Side-chain changes in a minibinder against a Microviridae nonstructural protein

The target is a nonstructural protein from unclassified Microviridae, or possibly one domain of it.

Target sequence: MEPQRKGIYAVRDLVADYILSGLIMENTDAPAIRAFHDALANPQSMLAQHPKDYVLLDLGEINLDTGVIIGATPIIIATGSSWLEQKERAEL

Starting binder sequence: RFPQLVVRRGDRIKVTPIPESDIARIADYYLRVAEQAPDDLLAVLEDPDGNVVFAFRKSGDEVYAYFSADDAPVVAAEVERLLR

Here is the predicted structure of the unmutated complex.
Amino acid sequence: MEPQRKGIYAVRDLVADYILSGLIMENTDAPAIRAFHDALANPQSMLAQHPKDYVLLDLGEINLDTGVIIGATPIIIATGSSWLEQKERAEL
Amino acid sequence: RFPQLVVRRGDRIKVTPIPESDIARIADYYLRVAEQAPDDLLAVLEDPDGNVVFAFRKSGDEVYAYFSADDAPVVAAEVERLLR
């Protein structure tokens, strides 16, 4: 049986060059990407104002059995540009 | 097909499709990350035909970055060596 883990994610503004406050914990990339896309689609969020500025990062993981956090070099796993392209194609 | 970002982090490899319009910004971001990253990082961005557009790795305090369509076979060989 594999140990329980969650991924640690964050949104980064590639233009302003900072990570938005708040970390996201999800079991896998898919729900984290969904949360990122939901924020891009929400007109009240800052992400919706400039969706191409943002990317979603995978920052590492936490072992839920021990509490050990393995932080690592960020991996870009989703981009606002990709979401916008997919949204525009779906509306045709 | 989109360009693909391939990142090896520990024993995990992630492949993420990246729109061509993001390549320059993503390459620039990873160059800055490489100065602070833990050891053994490799990130490779491939075009849809499988040619390496850029690659970087960190070994200790040294960072190696490759930006070259001019020398793609050398870059590809180095990337394959690092992914093993």
């Amino acid at each position: 049986m594999e140990p329980q883990r969650k991924g640690i994610y964050a949104v980064r503004d590639l233009v302003a060059d900072y990570i938005l406050s708040g970390l996201i914990m999800e079991n896998t990339d898919a729900p984290a990407i969904r949360a990122f896309h939901d924020a891009l689609a929400n007109p009240q969020s800052m992400l919706a104002q400039h969706p191409k500025d943002y990317v979603l990062l995978d920052l590492g993981e936490i072992n839920l059995d021990t509490g050990v956090i393995i932080g690592a070099t960020p991996i870009i796993i989703a981009t606002g540009s990709s979401w916008l392209e997919q949204k525009e194609r779906a509306e045709l | 097909r989109f360009p693909q970002l391939v990142v090896r982090r520990g024993d995990r490899i992630k492949v993420t499709p990246i729109p061509e319009s993001d390549i320059a910004r993503i390459a620039d971001y990873y160059l800055r990350v490489a100065e602070q990253a833990p050891d053994d990082l490799l990130a490779v961005l491939e075009d849809p035909d499988g040619n390496v557009v850029f690659a970087f790795r960190k070994s200790g305090d040294e960072v190696y970055a490759y930006f070259s369509a001019d020398d793609a076979p050398v870059v590809a060989a180095e990337v394959e060596r690092l992914l093993r």

Every structure and binding outcome here comes from computation rather than from experiment.

Step 1. There is reason to expect that F56A makes binding to the target stronger. Position 56 lies in the binder's fourth strand, where neither phenylalanine nor alanine keeps any contact with the target, so the contacts do not explain the gain. Removing the ring may let the binder's own fold settle differently. The change is kept, and this variant becomes the parent, the best design so far and the one on which changes are made.

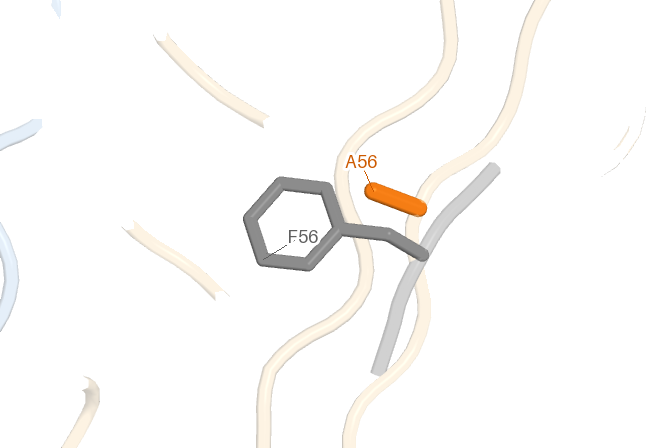
F56A, with no target residue near enough to draw; close-ups show the old side chain in gray, the new one in orange and target residues in blue. In every panel, a dashed line is a polar contact in that particular model; the text follows the consensus of the predictions, so the two can differ.

Step 2. Here is what R25H/A37G is predicted to do to this binder: it lowers affinity. In the binder's first helix, Arg25 rests against target Leu14 and Val15, while the shorter histidine reaches only Leu14. Binder Ala37, in a loop, lies against target Thr73, and glycine gives up that contact. Either loss of packing could be responsible, and the parent is retained.

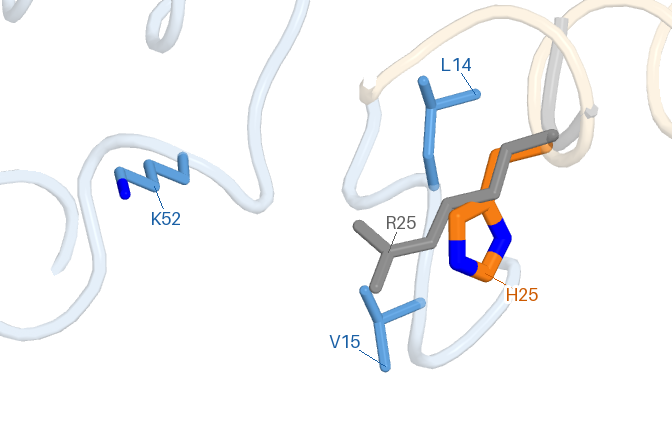
R25H beside target Leu14, Val15 and Lys52.

Step 3. With F2M in place, predicted binding rises. Phe2, near the binder's amino terminus, only grazes target Glu85, and methionine brushes both Ser82 and Glu85. A flexible side chain may fit this target helix more easily than a rigid ring, although such light contacts are thin evidence. F2M joins F56A in the parent.

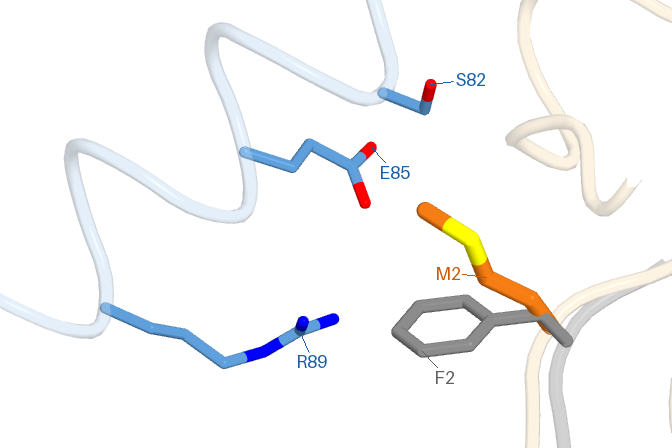
F2M beside target Ser82, Glu85 and Arg89.

Step 4. If A76R is introduced into the binder, binding is expected to stay about the same. This position in the binder's second helix has no lasting contact with the target as either alanine or arginine, so the added charge finds no partner across the interface. The change is not carried forward.

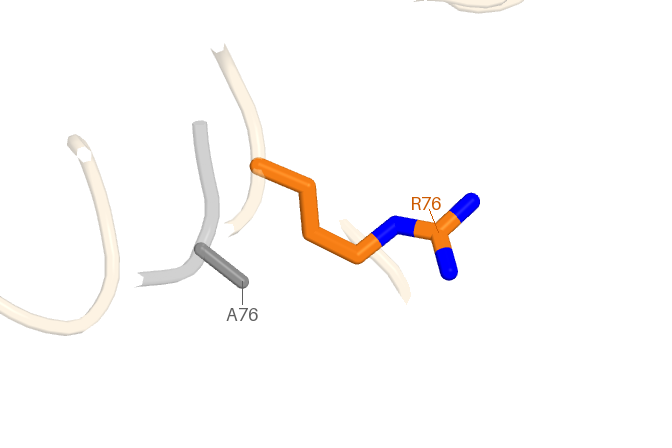
A76R, with no target residue close enough to show.

Step 5. For the binder in complex with the target, L41G is modelled as an affinity-neutral change. Leu41, in the binder's third strand, sits against target Thr73, which glycine hardly reaches, and binder Ala37 also loses its hold on that threonine. In exchange, binder Tyr30 and Val33 settle against target Pro74, and binder Asp39 against target Ala72. Packing along this target loop seems able to redistribute at little cost. The parent keeps Leu41.

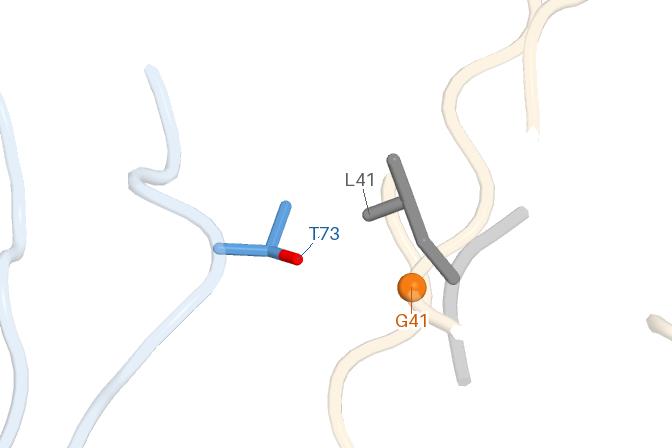
L41G beside target Thr73.

Step 6. There is reason to expect that Y30F/R32S makes binding much weaker. Both positions lie in the binder's first helix. Tyr30 hydrogen-bonds to the backbone of target Pro74 and Ile76 and leans on Ile76, whereas phenylalanine merely skims Pro74. Binder Arg32 forms a salt bridge with target Asp17 while lying near the like charge of target Arg12, so serine removes an attraction and a repulsion together. Binder Arg9 also stops packing against target Thr73. This step alone cannot divide the cost between the changes, and neither is kept.

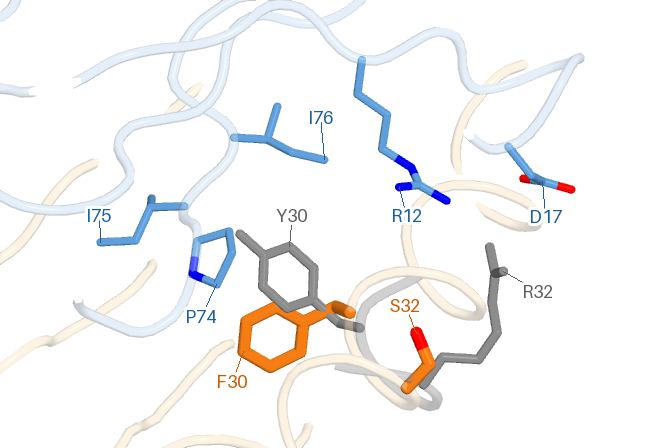
Y30F/R32S among target Arg12, Asp17, Pro74, Ile75 and Ile76.

Step 7. Here is what Y30F alone does in the model: it lowers affinity sharply. The phenylalanine ring still meets target Ile76, but without a hydroxyl it cannot hydrogen-bond to the backbone of target Pro74 and Ile76. Binder Leu5 also comes away from Ile76. The hydroxyl therefore appears to fasten the helix to the target's main chain, and its removal is enough for a large loss even with binder Arg32 present. Tyr30 stays.

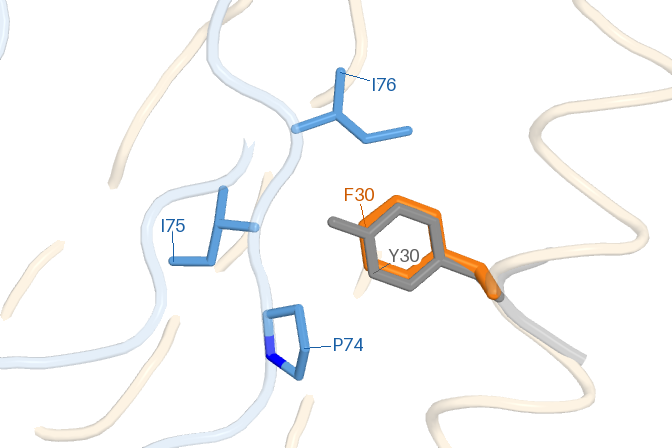
Y30F beside target Pro74, Ile75 and Ile76.

Step 8. With D39Y in place, computed binding stays level. Asp39, in a binder loop, hydrogen-bonds to target Thr73; tyrosine bonds to the backbone of target Ala72 and Thr73 and lies against both. Elsewhere, binder Val7 and Tyr30 gain packing with target Thr73 and Pro74 respectively, and binder Arg25 gains a salt bridge with target Asp53. However, binder Arg9 and Ala37 lose their packing with Thr73. The gains and losses apparently cancel, and the parent is unchanged.

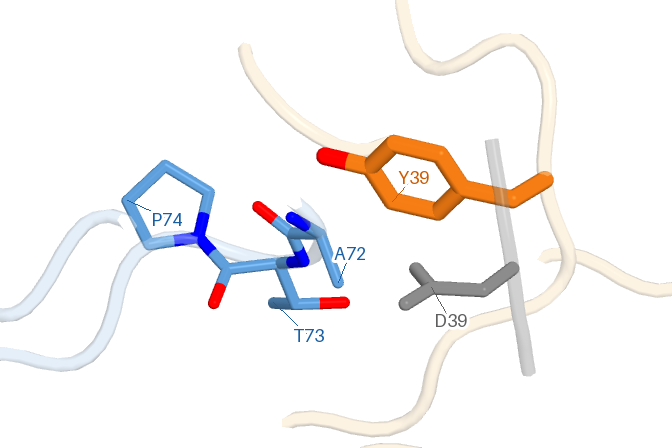
D39Y beside target Ala72, Thr73 and Pro74.

Step 9. For the binder in complex with the target, A37R/D39T is predicted to reduce affinity. In the parent, both of these binder loop positions engage target Thr73, Ala37 by packing and Asp39 by a hydrogen bond. Neither replacement holds a contact with the target. Releasing the loop probably costs more than is recovered by new packing between binder Thr16 and target Ile76, though the share of each change is unknown. The pair is dropped.

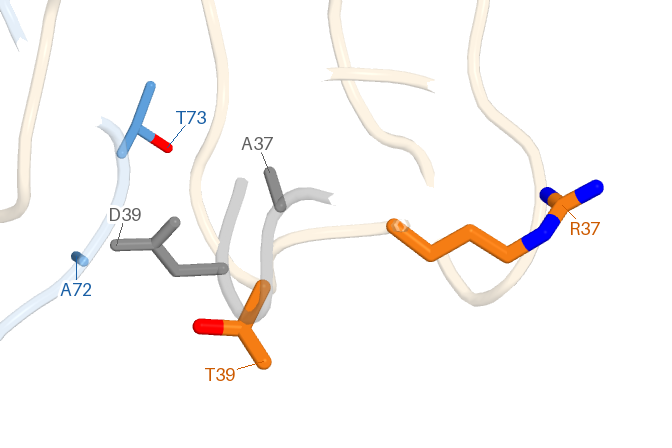
A37R/D39T near target Ala72 and Thr73.

Step 10. There is reason to expect that A56F makes binding weaker. The change restores the original phenylalanine in the binder's fourth strand, now with Met2 present. Position 56 again stays clear of the target, but binder Leu5 loses its packing against target Ile76. Together with step 1, this suggests that bulk here acts indirectly, perhaps by shifting the binder's first strand. Ala56 is retained.

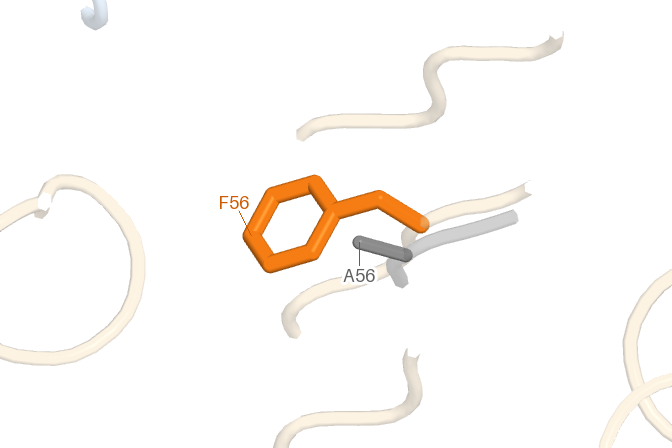
A56F, with no target residue within drawing range.

Step 11. Here is the predicted effect of T16I: it lowers affinity. Thr16, in the binder's second strand, hydrogen-bonds to the backbone of target Ile76 and touches Ile77. Isoleucine packs against both but has no hydroxyl to offer. Nearby, binder Lys14 loses its salt bridge with target Asp58 and moves against Ile77, while binder Arg12 pairs with target Asp29 and Asp58. The likeliest reading is that extra nonpolar contact does not repay the lost bond to the backbone. The parent keeps Thr16.

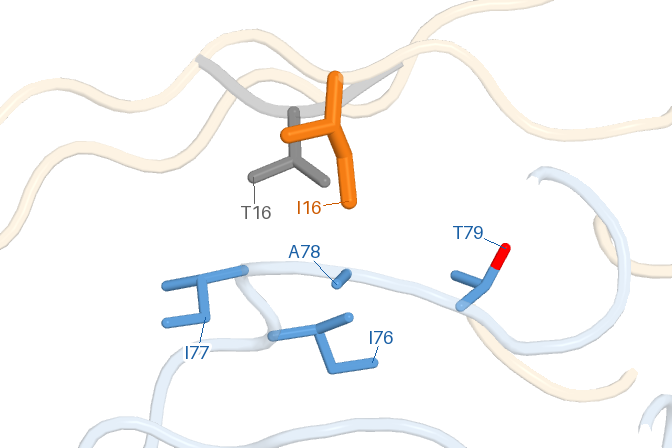
T16I beside target Ile76, Ile77, Ala78 and Thr79.

Step 12. With R1S/P19G in place, modelled binding rises. Binder position 1 has no persistent target contact before or after. Pro19, in the loop leading into the binder's first helix, rests on target Ser81, Ser82 and Glu85, whereas glycine only brushes these and Thr79. Its neighbours now engage: binder Ile18 packs against target Thr79, and binder Ser21 and Asp22 hydrogen-bond to target Ser81 and Thr79 respectively. A more flexible loop plausibly permits this fit, but neither change is tested alone. Both enter the parent.

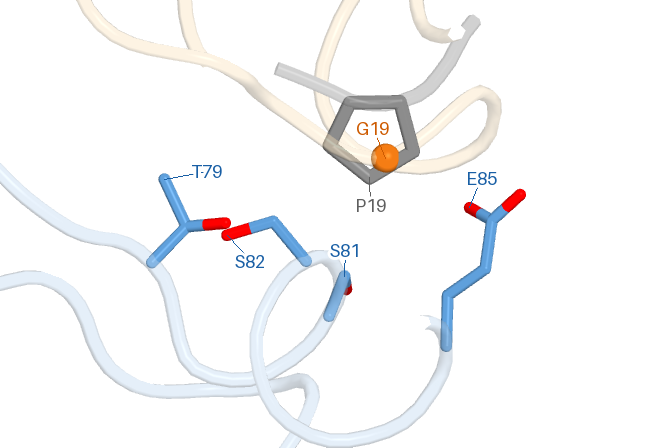
P19G beside target Thr79, Ser81, Ser82 and Glu85.

Step 13. If I18L is introduced into the binder, binding is predicted to stay about the same. Ile18, in the same loop, sits against target Thr79, while leucine makes only glancing contact with target Thr79, Ser82 and Glu85. Binder Asp22 also loses its hydrogen bond to target Ser81. The site seems to tolerate a differently branched side chain of the same size, but nothing is gained and Ile18 remains.

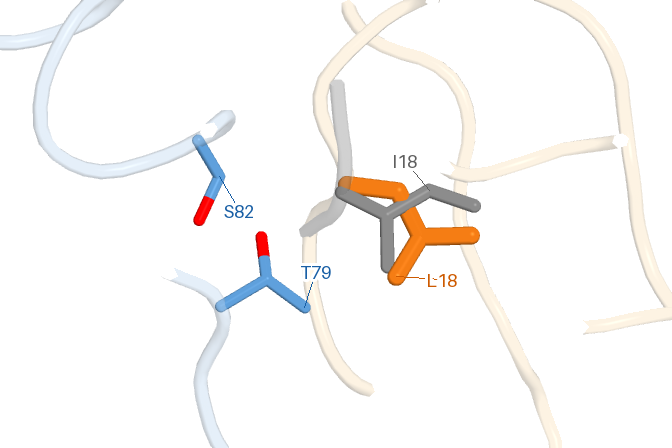
I18L beside target Thr79 and Ser82.

Step 14. For the binder in complex with the target, D11G is computed to be affinity-neutral. Asp11 lies in the loop between the binder's first two strands, and neither it nor glycine holds on to the target. The lost charge and added flexibility appear to matter little, and the change is set aside.

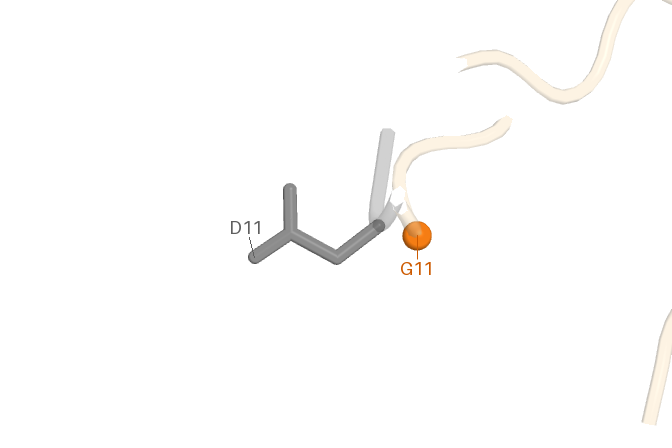
D11G, with no target residue near enough to appear.

Step 15. There is reason to expect that Y29T/Y30D makes binding far weaker. In the parent's first helix, Tyr29 lies across target Arg12, Leu14, Leu57 and Ile76, while its neighbour Tyr30 meets target Ile76 and bonds to the backbone of Pro74 and Ile76. The variant cannot be placed reliably on the target, so its contacts are unknown. Losing both rings presumably strips away a central packing surface, although step 7 shows that a change at position 30 alone can be very costly. Both tyrosines stay.

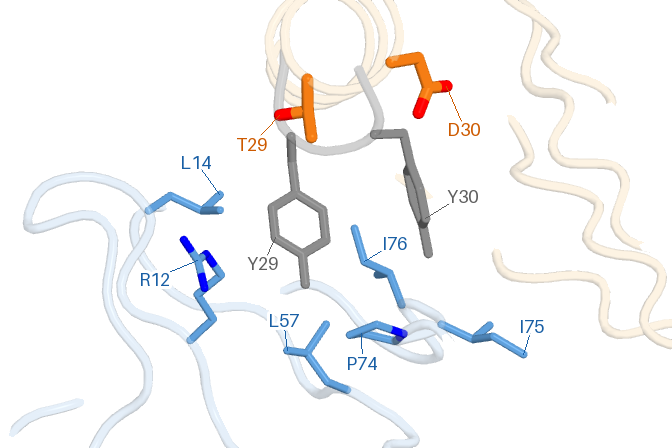
Y29T/Y30D with target Arg12, Leu14, Leu57, Pro74, Ile75 and Ile76.

Step 16. Here is what D70R is expected to do: it leaves affinity essentially unchanged. Position 70, in the binder's second helix, does not engage the target with either charge. Elsewhere, binder Lys14 loses its salt bridge with target Asp58, while binder Arg12 pairs with target Asp29 and Asp58 and lies against Ile75. One basic residue may be partly covering for another. The parent keeps Asp70.

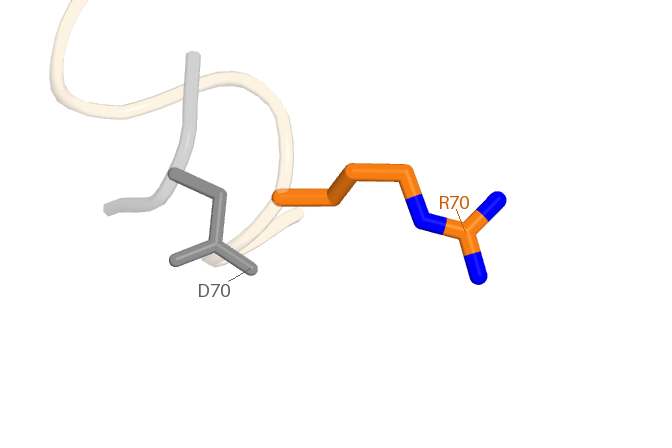
D70R, with no target residue close enough to draw.

Step 17. With K14I in place, predicted binding falls. Lys14, in the binder's second strand, forms salt bridges with target Asp29 and Asp58 and lies along Ile75. Isoleucine meets target Ile75 and Ile77 but cannot pair with the acids. Binder Arg12 takes over those salt bridges, and binder Thr16 gains contact with target Ala78. Meanwhile, binder Ser21 and Asp22 let go of target Ser81 and Thr79 respectively. The loss may reflect the missing charge, this loosening of the first helix, or both. Lys14 is retained.

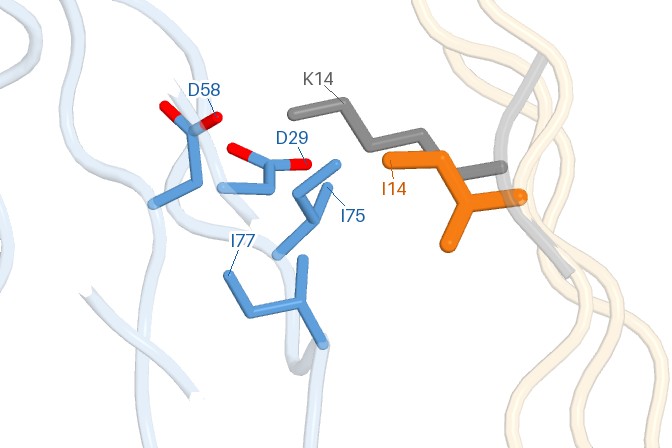
K14I among target Asp29, Asp58, Ile75 and Ile77.

Step 18. If R12H is introduced into the binder, binding is expected to remain about the same. Although binder Arg12, in the second strand, reaches the target's acids in some variants, it has no settled target contact in the parent, and histidine has none either. With binder Lys14 serving those acids, the arginine seems dispensable. The change is not adopted.

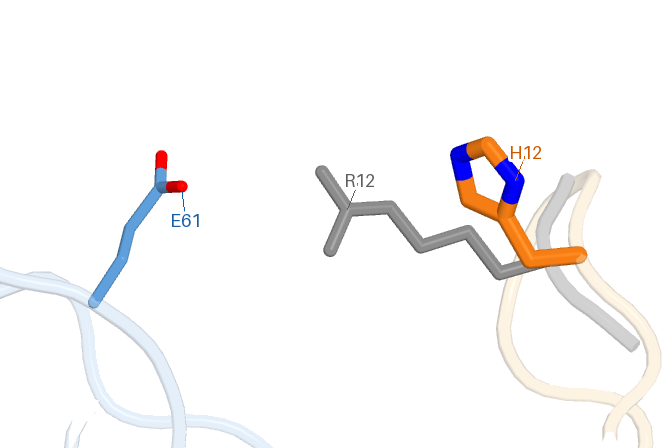
R12H near target Glu61.

Step 19. For the binder in complex with the target, K14L is modelled as an affinity-reducing change. Leucine keeps the contact with target Ile75 but forfeits the salt bridges with Asp29 and Asp58, which again pass to binder Arg12. Binder Pro17 gains packing against target Ser82, while binder Ser21 and Asp22 once more release target Ser81 and Thr79 respectively. That leucine fares like isoleucine suggests this site needs lysine's charge as well as its hydrocarbon stem. The parent stands.

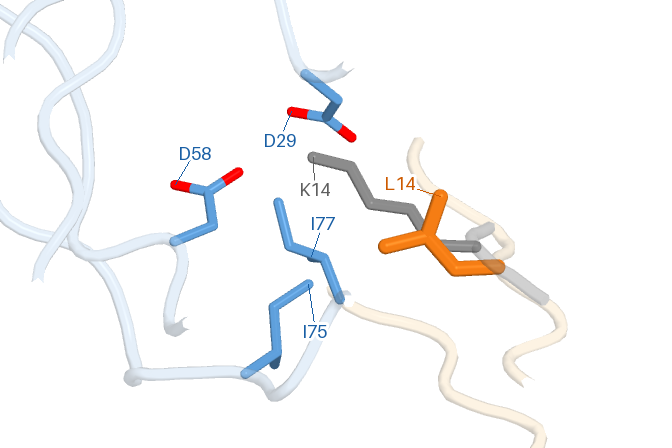
K14L among target Asp29, Asp58, Ile75 and Ile77.

The best design overall is the parent formed in step 12, which carries R1S/F2M/P19G/F56A. It is predicted to bind far better than the starting design, and its interface is modelled with confidence.

Final binder sequence: SMPQLVVRRGDRIKVTPIGESDIARIADYYLRVAEQAPDDLLAVLEDPDGNVVFAARKSGDEVYAYFSADDAPVVAAEVERLLR

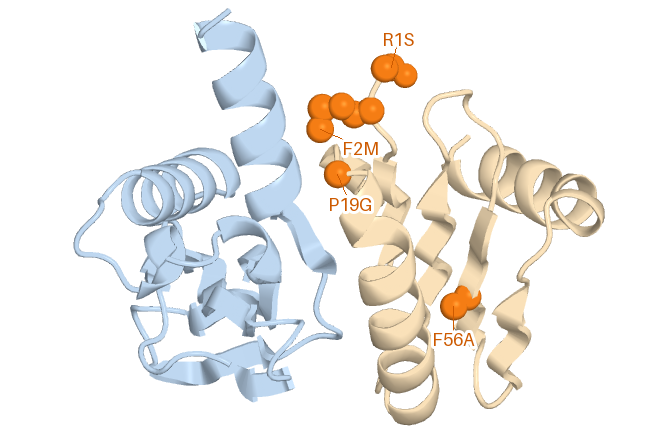
The whole final complex, with the target in pale blue, the binder in pale orange and the side chains that differ from the start as orange spheres.

Against this target, the predictions favor a binder that covers the stretch from Thr73 to Ile77 while also hydrogen-bonding to its backbone. The clearest need is tyrosine at binder position 30, whose hydroxyl supplies what the ring alone cannot. Threonine is likewise preferred over isoleucine at position 16. Position 14 favors lysine, which pairs with target Asp29 and Asp58 while lying on Ile75. Binder Tyr29 provides a broad aromatic contact, and binder Arg9 links target Asp58 to the Thr73 loop, although the former is never changed alone and the latter is never changed at all.

Around this centre, the predictions favor alanine over phenylalanine at binder position 56 and methionine over phenylalanine at position 2. They also favor Gly19 together with Ser1, a combination in which binder Ile18, Ser21 and Asp22 close in on target Thr79 and Ser81. The binder's contacts with target Thr73 can be rearranged, and the single charge changes tried away from the interface make little difference. The changes to avoid are those that release binder positions 37 and 39 together, shorten positions 25 and 37 together, or remove the paired tyrosines. Above all, the predictions argue against trading the polar groups at binder positions 14, 16 and 30 for purely nonpolar side chains.